# Molecular recognition of a DUF3850 domain by a minibinder

The target is a DUF3850 domain-containing protein from a Candidatus Woesearchaeota archaeon.

Target sequence: MFDVRYKGLRIEITLAACRESMSENIDLNDVVEILEDGYDCGTGKRKKGIVERCLRKGNKVFKTVVAQTSVRYLDGFQEDVWRLIHVGKFTYSRKHKRRE

Starting minibinder: MSKEEAAEKAKEMAKEILEGDLSDEEEDEAFEEFADFVRKYFPREPALAFISILMVLIIIRSSQ

A model of the two together, with the target as the first chain:
């Protein structure tokens, strides 16, 4: 319904991410906040066009994963979108920081 | 494929997803097939509407 954008591209949610959004209570406005204000938290071995961002709020870390993709429709219209793959949150603990 | 045939197929795919006894993984795959299909055979606005409406219906069904 609403046209939510990041860096000028529309965010298109997957069904899987929609379930996570409902379960974790993280809406698309929250996703944009994570993408705009967060930090890169990917492994660096992800495929090109995939963005993993994290944002710490208190003892929680909010994470989202988006992939830039191109979609095409019958009427010849073509656009690049951020395909929203994942949203989630977890409790941050300094005791669990880097133990592998 | 004609526009009428595409609309009939889209309705069948949606019905299978909504009424089927699919796992989440099967539902995700079927939804992606539906999304790919409607984008291929409908202009942008109707295709996005079909995709958004089906997603909402799946979520509402699951919340009950």

All structures and binding effects described here are computed predictions; none has been measured.

## Contacts with the target's helix and strands

The first step, D28V/M55V, gives a large predicted loss. In the starting design, D28 on binder helix 2 lies against target A16 and forms a salt bridge with R19, while M55 on binder helix 3 meets target I13, L15 and C18. Valine offers neither aspartate's charge nor methionine's reach. The variant cannot be placed reliably on the target, so the cost of each change is unknown.

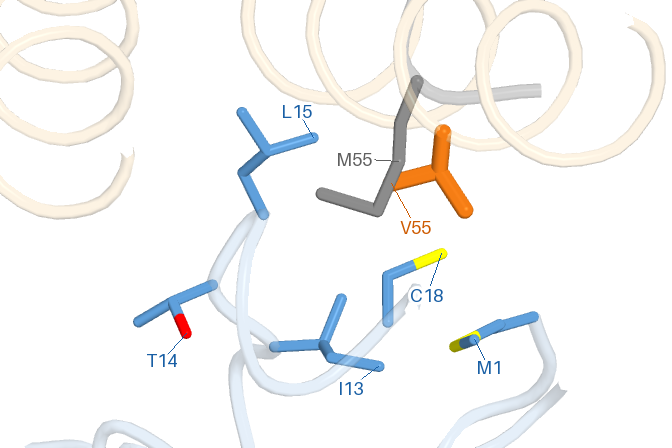
M55V near target I13, L15 and C18, with the old side chain gray, the new one orange and target residues blue. The close-ups each come from a single predicted structure, whose polar contacts are dashed; the description keeps to bonds found in a majority of the models.

R39E/I59Y is computed to be strongly unfavorable. On binder helix 2, R39 pairs with target E12, rests against V71 and Y73, and makes a backbone hydrogen bond with L74. Glutamate loses that bond and sets one negative charge beside another. On helix 3, I59 touches target C18, R19 and M22, whereas tyrosine retains only M22. Repulsion and poorer packing may both contribute.

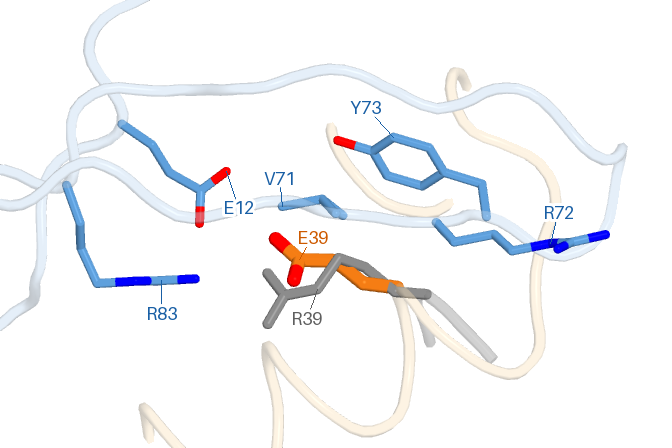
R39E with target E12, V71 and Y73.

The calculation heavily disfavors E27L/R39Y. Leucine on binder helix 2 gives up the salt bridge from E27 to target R19 and only grazes the surface. Y39 preserves the arginine's packing and backbone bond, but trades the salt bridge to target E12 for a hydrogen bond. Giving up both charge pairs at once may be costly.

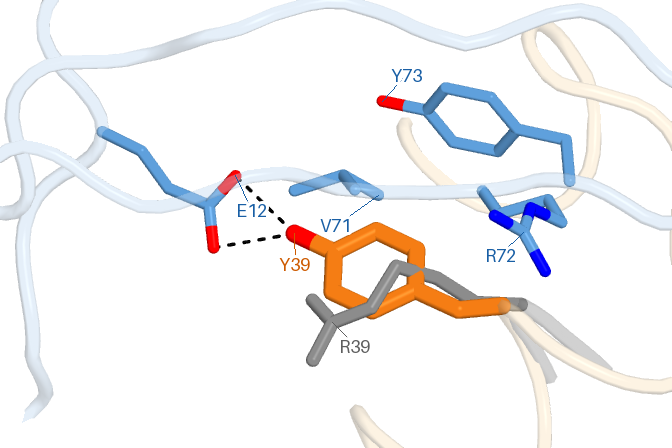
R39Y beside target E12, V71 and Y73.

## The surface around target L15 and R19

E27K/I59M brings a predicted gain. The binder's M59 keeps the isoleucine's contacts with target C18, R19 and M22 and also reaches L15, plausibly because a longer, flexible chain can follow this helical surface. K27 loses the salt bridge to target R19 and makes little contact, but binder D24 gains a salt bridge and a backbone hydrogen bond to that arginine. Neither mutation can be credited alone, and both are carried forward in the best design so far.

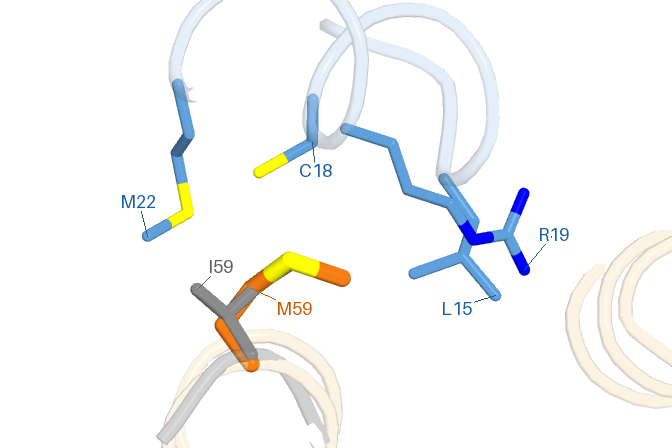
I59M among target L15, C18, R19 and M22.

D28V/M55I is predicted to destabilize the complex greatly. The binder's V28 touches target L15 but cannot pair with R19, which now has the positive charge of binder K27 nearby. I55 merely brushes target I13 and C18, and both it and M59 lose L15. A short, branched side chain appears to be a poor substitute for methionine here.

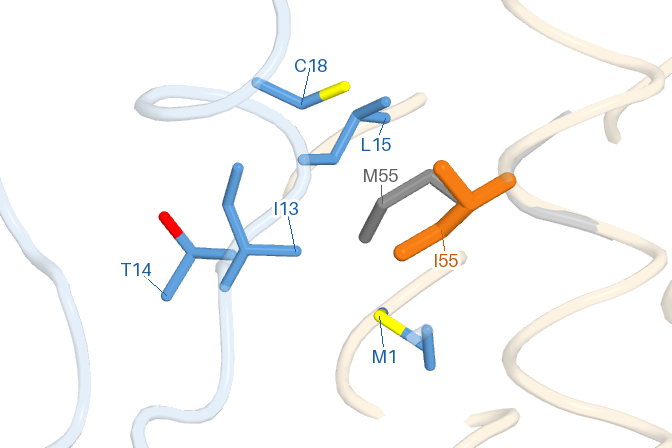
M55I facing target I13, L15 and C18.

## Binder helix 3 and its neighbors

For E45P/I51R, the predicted loss is large. Neither E45 nor I51, both on binder helix 3, has a persistent target contact, and the variant yields no dependable binding geometry. Contacts therefore do not explain the result. Proline could disturb the helix, or arginine could be hard to accommodate in this setting.

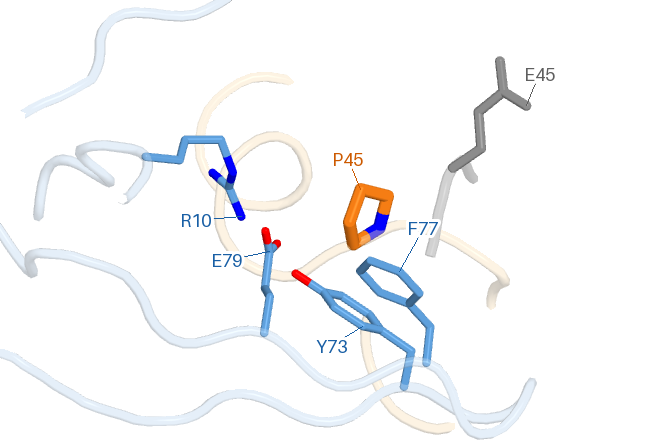
E45P near target R10, Y73, F77 and E79, with the variant laid onto the earlier design's pose.

The next step, E32L/M59I, is strongly disfavored by the calculation. E32 on binder helix 2 forms a salt bridge with target R83, and leucine puts no lasting contact in its place. Restoring isoleucine at binder position 59 keeps target C18 and M22 but gives up L15 and R19. Either the missing charge or the shorter reach could matter.

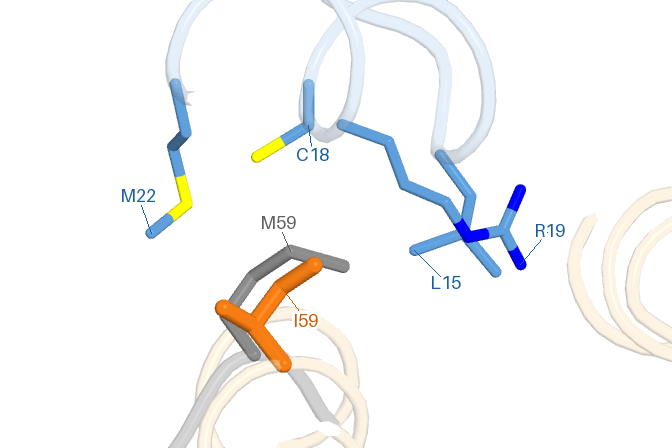
M59I with target L15, C18, R19 and M22.

D24E/L48W is computed to be highly unfavorable. On binder helix 2, E24 reproduces the aspartate's interactions with target R19. On helix 3, W48 keeps the leucine's contacts with target R10 and Y73 and adds a hydrogen bond to Y73. However, the backbone bond between binder F42 and target L74 disappears. The bulky ring may shift the neighboring loop, though the contacts hardly account for so large an effect.

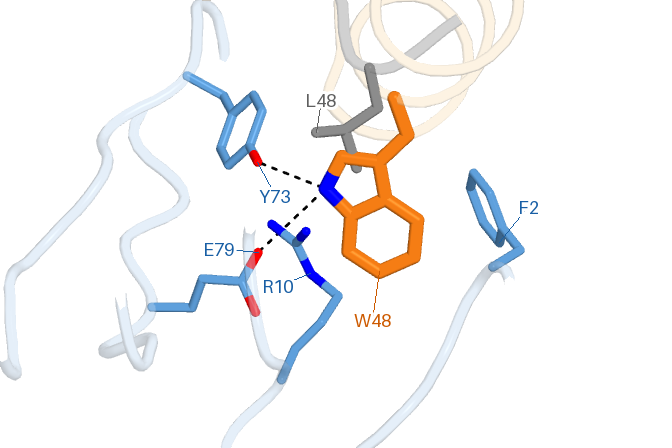
L48W beside target R10 and Y73.

A predicted loss follows P43R/M55W. In the binder loop before helix 3, arginine touches target D75 as proline does, without forming a salt bridge. W55 keeps target I13 and C18 and reaches F2, but loses L15. Binder M59 also loses its contact with target R19, and D24 its backbone hydrogen bond there, suggesting that the larger residue alters the fit along the target helix.

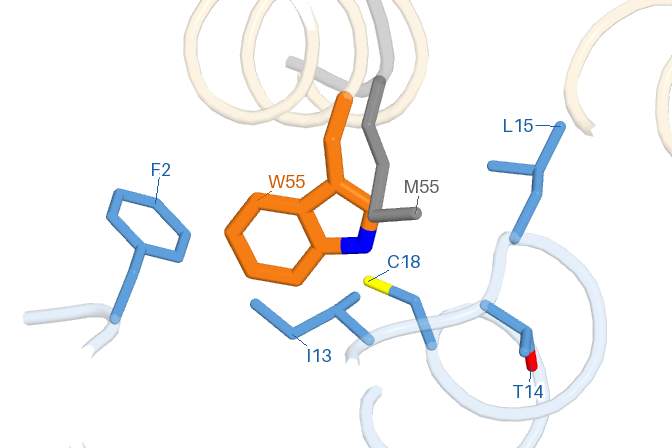
M55W among target F2, I13, L15 and C18.

F31Y/L48P is predicted to destabilize the complex substantially. Y31 on binder helix 2 meets target L15 just as phenylalanine does, so its hydroxyl adds no evident interaction. P48 loses target R10 and scarcely reaches Y73. Nearby, binder R44 exchanges target E79 for D75 as its salt bridge partner, and the F42 backbone bond is lost. Proline lacks the amide hydrogen that a helix needs and may distort this region.

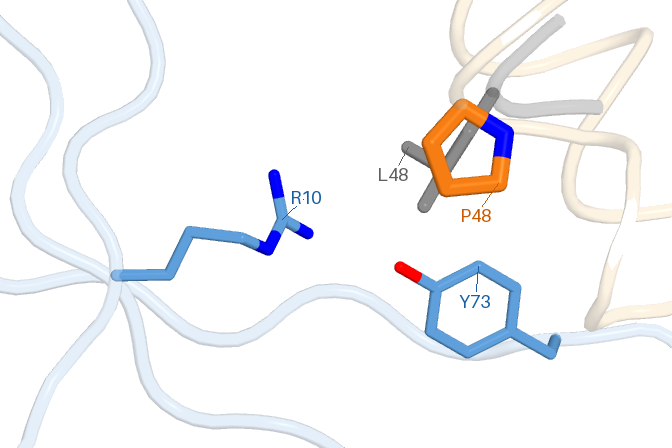
L48P near target R10 and Y73.

## The strands around target E12 and Y73

R39Y/I51R is favored by the calculation. Where binder I51 has no steady partner, arginine lies against target E12, forms a salt bridge with it and hydrogen bonds to the backbone of I13. Binder Y39 also touches E12 and hydrogen bonds to it, while retaining V71, Y73 and the backbone bond to L74. The gain comes despite lost contacts at binder F42, R44 and A47.

Each mutation has already appeared in a disfavored pair. Together they may be complementary, with R51 taking over the charge pairing that position 39 gives up, although their earlier partners could also explain the difference. Both join the best design so far.

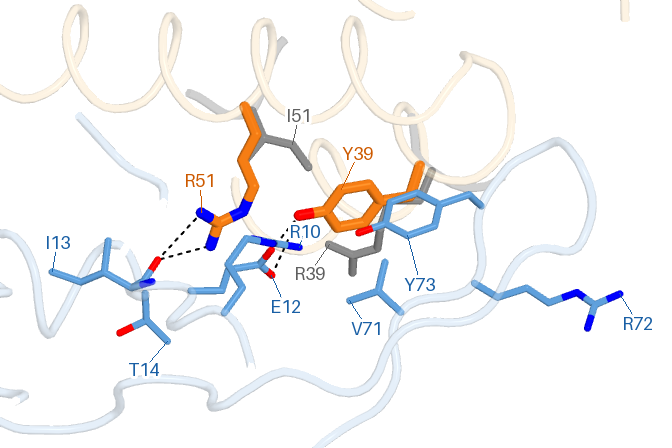
R39Y and I51R around target E12, I13, V71 and Y73.

With R51G/M59I comes a large predicted loss. Glycine removes the binder side chain that engages target E12 and I13, and it tends to weaken helices. Isoleucine shortens the side chain that spans target L15 to M22. No trustworthy arrangement of the complex emerges, so these explanations remain tentative.

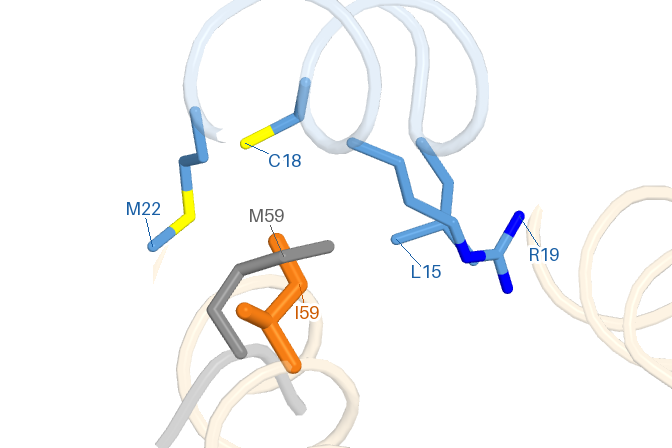
M59I near target L15, C18, R19 and M22.

D28N/R44M is computed to be unfavorable. The binder's N28 touches target A16 but replaces the salt bridge to R19 with a hydrogen bond. R44, early in binder helix 3, pairs with target E79 while lying near the positive R5 and R10. Methionine removes both attraction and repulsion, keeps Y73, and gains F77 and a backbone hydrogen bond to D75. The added contacts apparently do not compensate for the lost charge pairs and for binder M59 losing target L15.

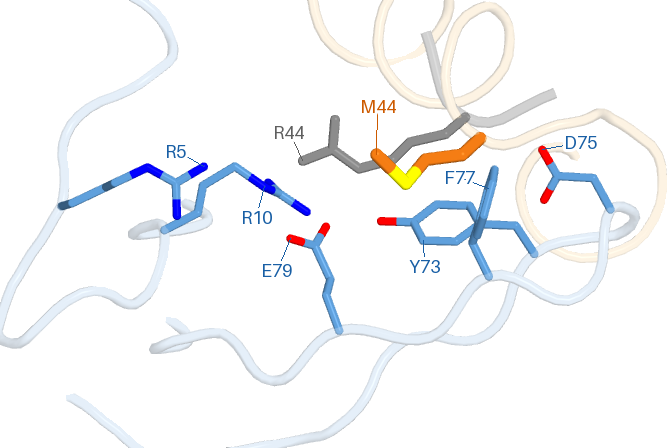
R44M among target R5, R10, Y73, F77 and E79.

## Charge pairs beside the hydrophobic patch

The calculation strongly disfavors D28E/M55Y. The binder's E28 retains the salt bridge to target R19 and adds contact with L15 and A16. Y55 keeps target I13 and C18 but loses L15, as isoleucine and tryptophan do. That pattern suggests methionine's slender shape suits the site, although the longer acid may share the cost.

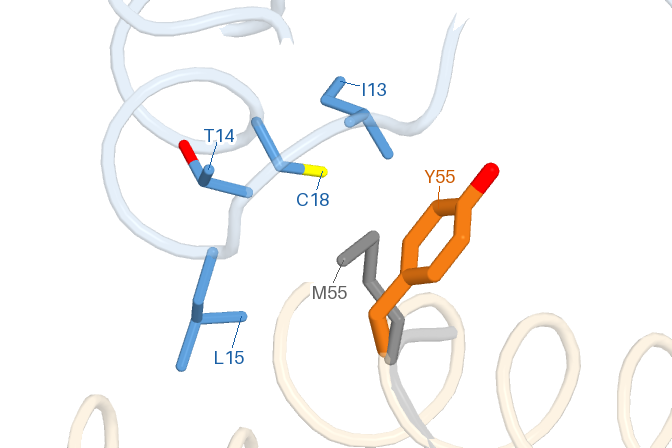
M55Y facing target I13, L15 and C18.

R44D/M55G produces a large predicted loss. Aspartate at binder position 44 might suit target R5 and R10, but it cannot preserve the pairing with E79 and could repel it. Glycine strips away the binder side chain covering target I13, L15 and C18. The variant's placement is too uncertain to confirm either effect.

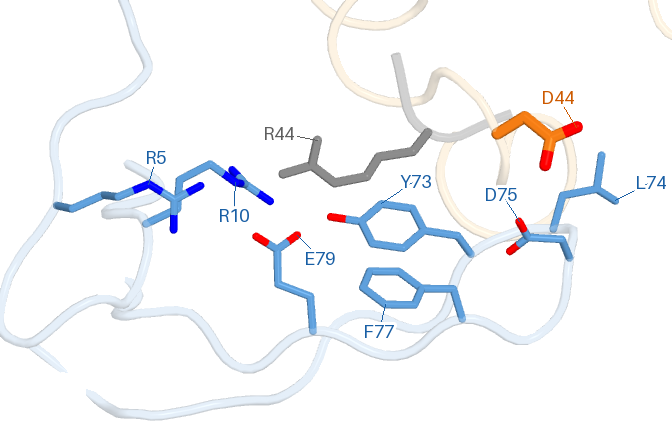
R44D near target R5, R10, Y73 and E79, with the variant laid onto the earlier design's pose.

D28E/I58M is predicted to be strongly destabilizing. Binder E28 again pairs with target R19 and touches L15 and A16. On helix 3, M58 meets target L15 as isoleucine does, while binder P43 loses contact with target L74. These modest differences leave the size of the loss unexplained, but D28E has now been disfavored with different partners.

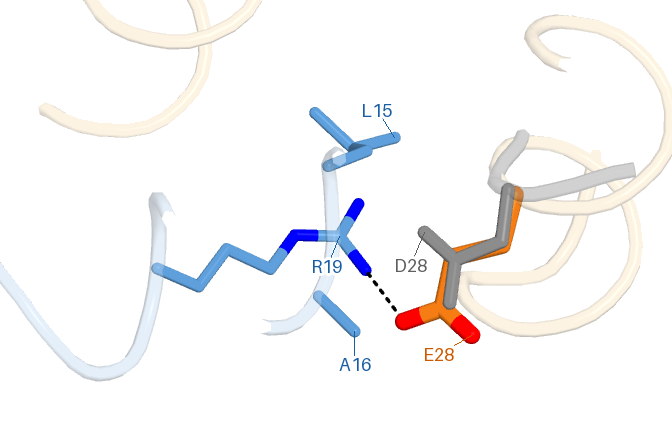
D28E beside target L15, A16 and R19.

E32R/P43A is computed to be very unfavorable. Reversing the charge at binder position 32 would turn the attraction to target R83 into repulsion. Alanine replaces a proline that touches target L74 and probably stiffens the binder loop. Both are plausible causes, but the calculation finds no reliable way to seat this variant.

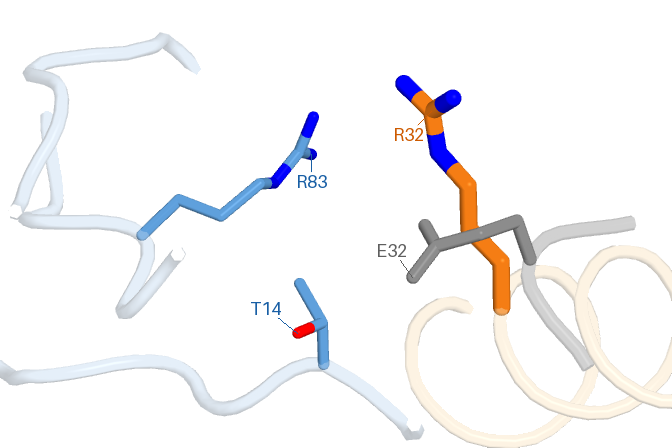
E32R near target T14 and R83.

For D24E/R51I, the calculation gives a large predicted loss. Binder E24 still touches target R19 but no longer forms a salt bridge, and I51 abandons target E12 and I13. With Y39 in place, this leaves E12 without its salt bridge, as in E27L/R39Y. The result fits the idea that Y39 needs R51, though the change at position 24 prevents a clean test.

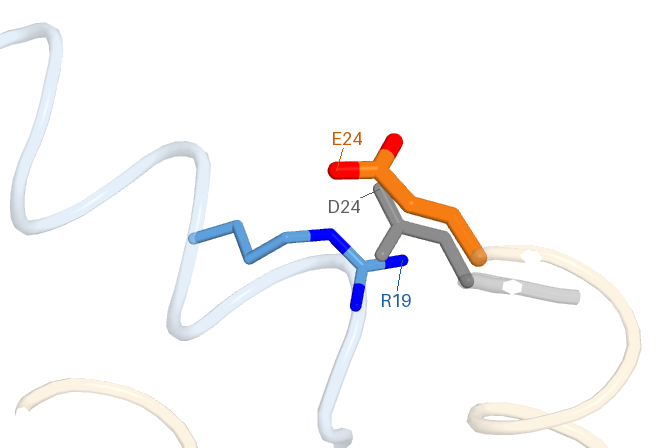
D24E beside target R19.

## What the target asks of a binder

The best design overall carries E27K/R39Y/I51R/I59M. It has a confidently modelled interface and is predicted to bind better than the starting design.

Final sequence: MSKEEAAEKAKEMAKEILEGDLSDEEKDEAFEEFADFVYKYFPREPALAFRSILMVLIMIRSSQ

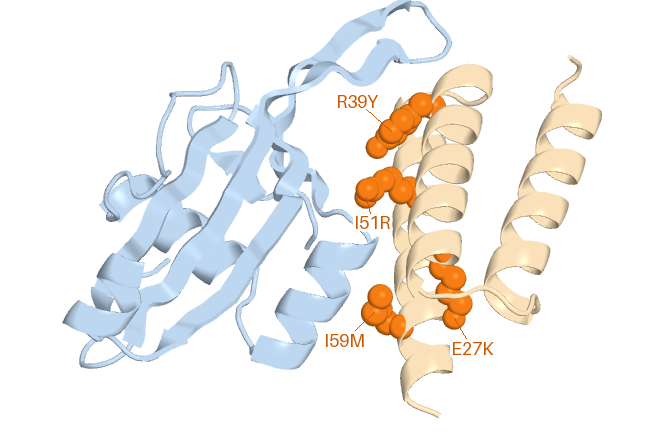
The final complex, with the target pale blue, the binder pale orange and side chains that differ from the start as orange spheres.

Because the mutations come in pairs, preferences at single positions are inferences. Over the target's I13, L15, C18 and M22, the predictions favor hydrophobic cover from flexible methionines at binder positions 55 and 59, supported by F31 and I58 against L15. Along the target strands, they favor binder Y39 together with R51 at E12, with Y39 also resting against V71 and Y73, and L48 against R10.

The favored charge pairs join binder D24 and D28 to target R19, binder E32 to target R83, and binder R44 to target E79. The acid at binder position 27 appears dispensable when M59 is present.

The predictions argue against an acid facing target E12, against removing or reversing the favored charges, and against lengthening the binder's aspartates at 24 and 28. They also disfavor branched or aromatic replacements for binder M55, tryptophan at 48, and proline or glycine at the positions tried in helix 3. Extra contacts alone do not ensure a predicted gain; the calculation appears to reward side chains whose length, shape and charge fit together.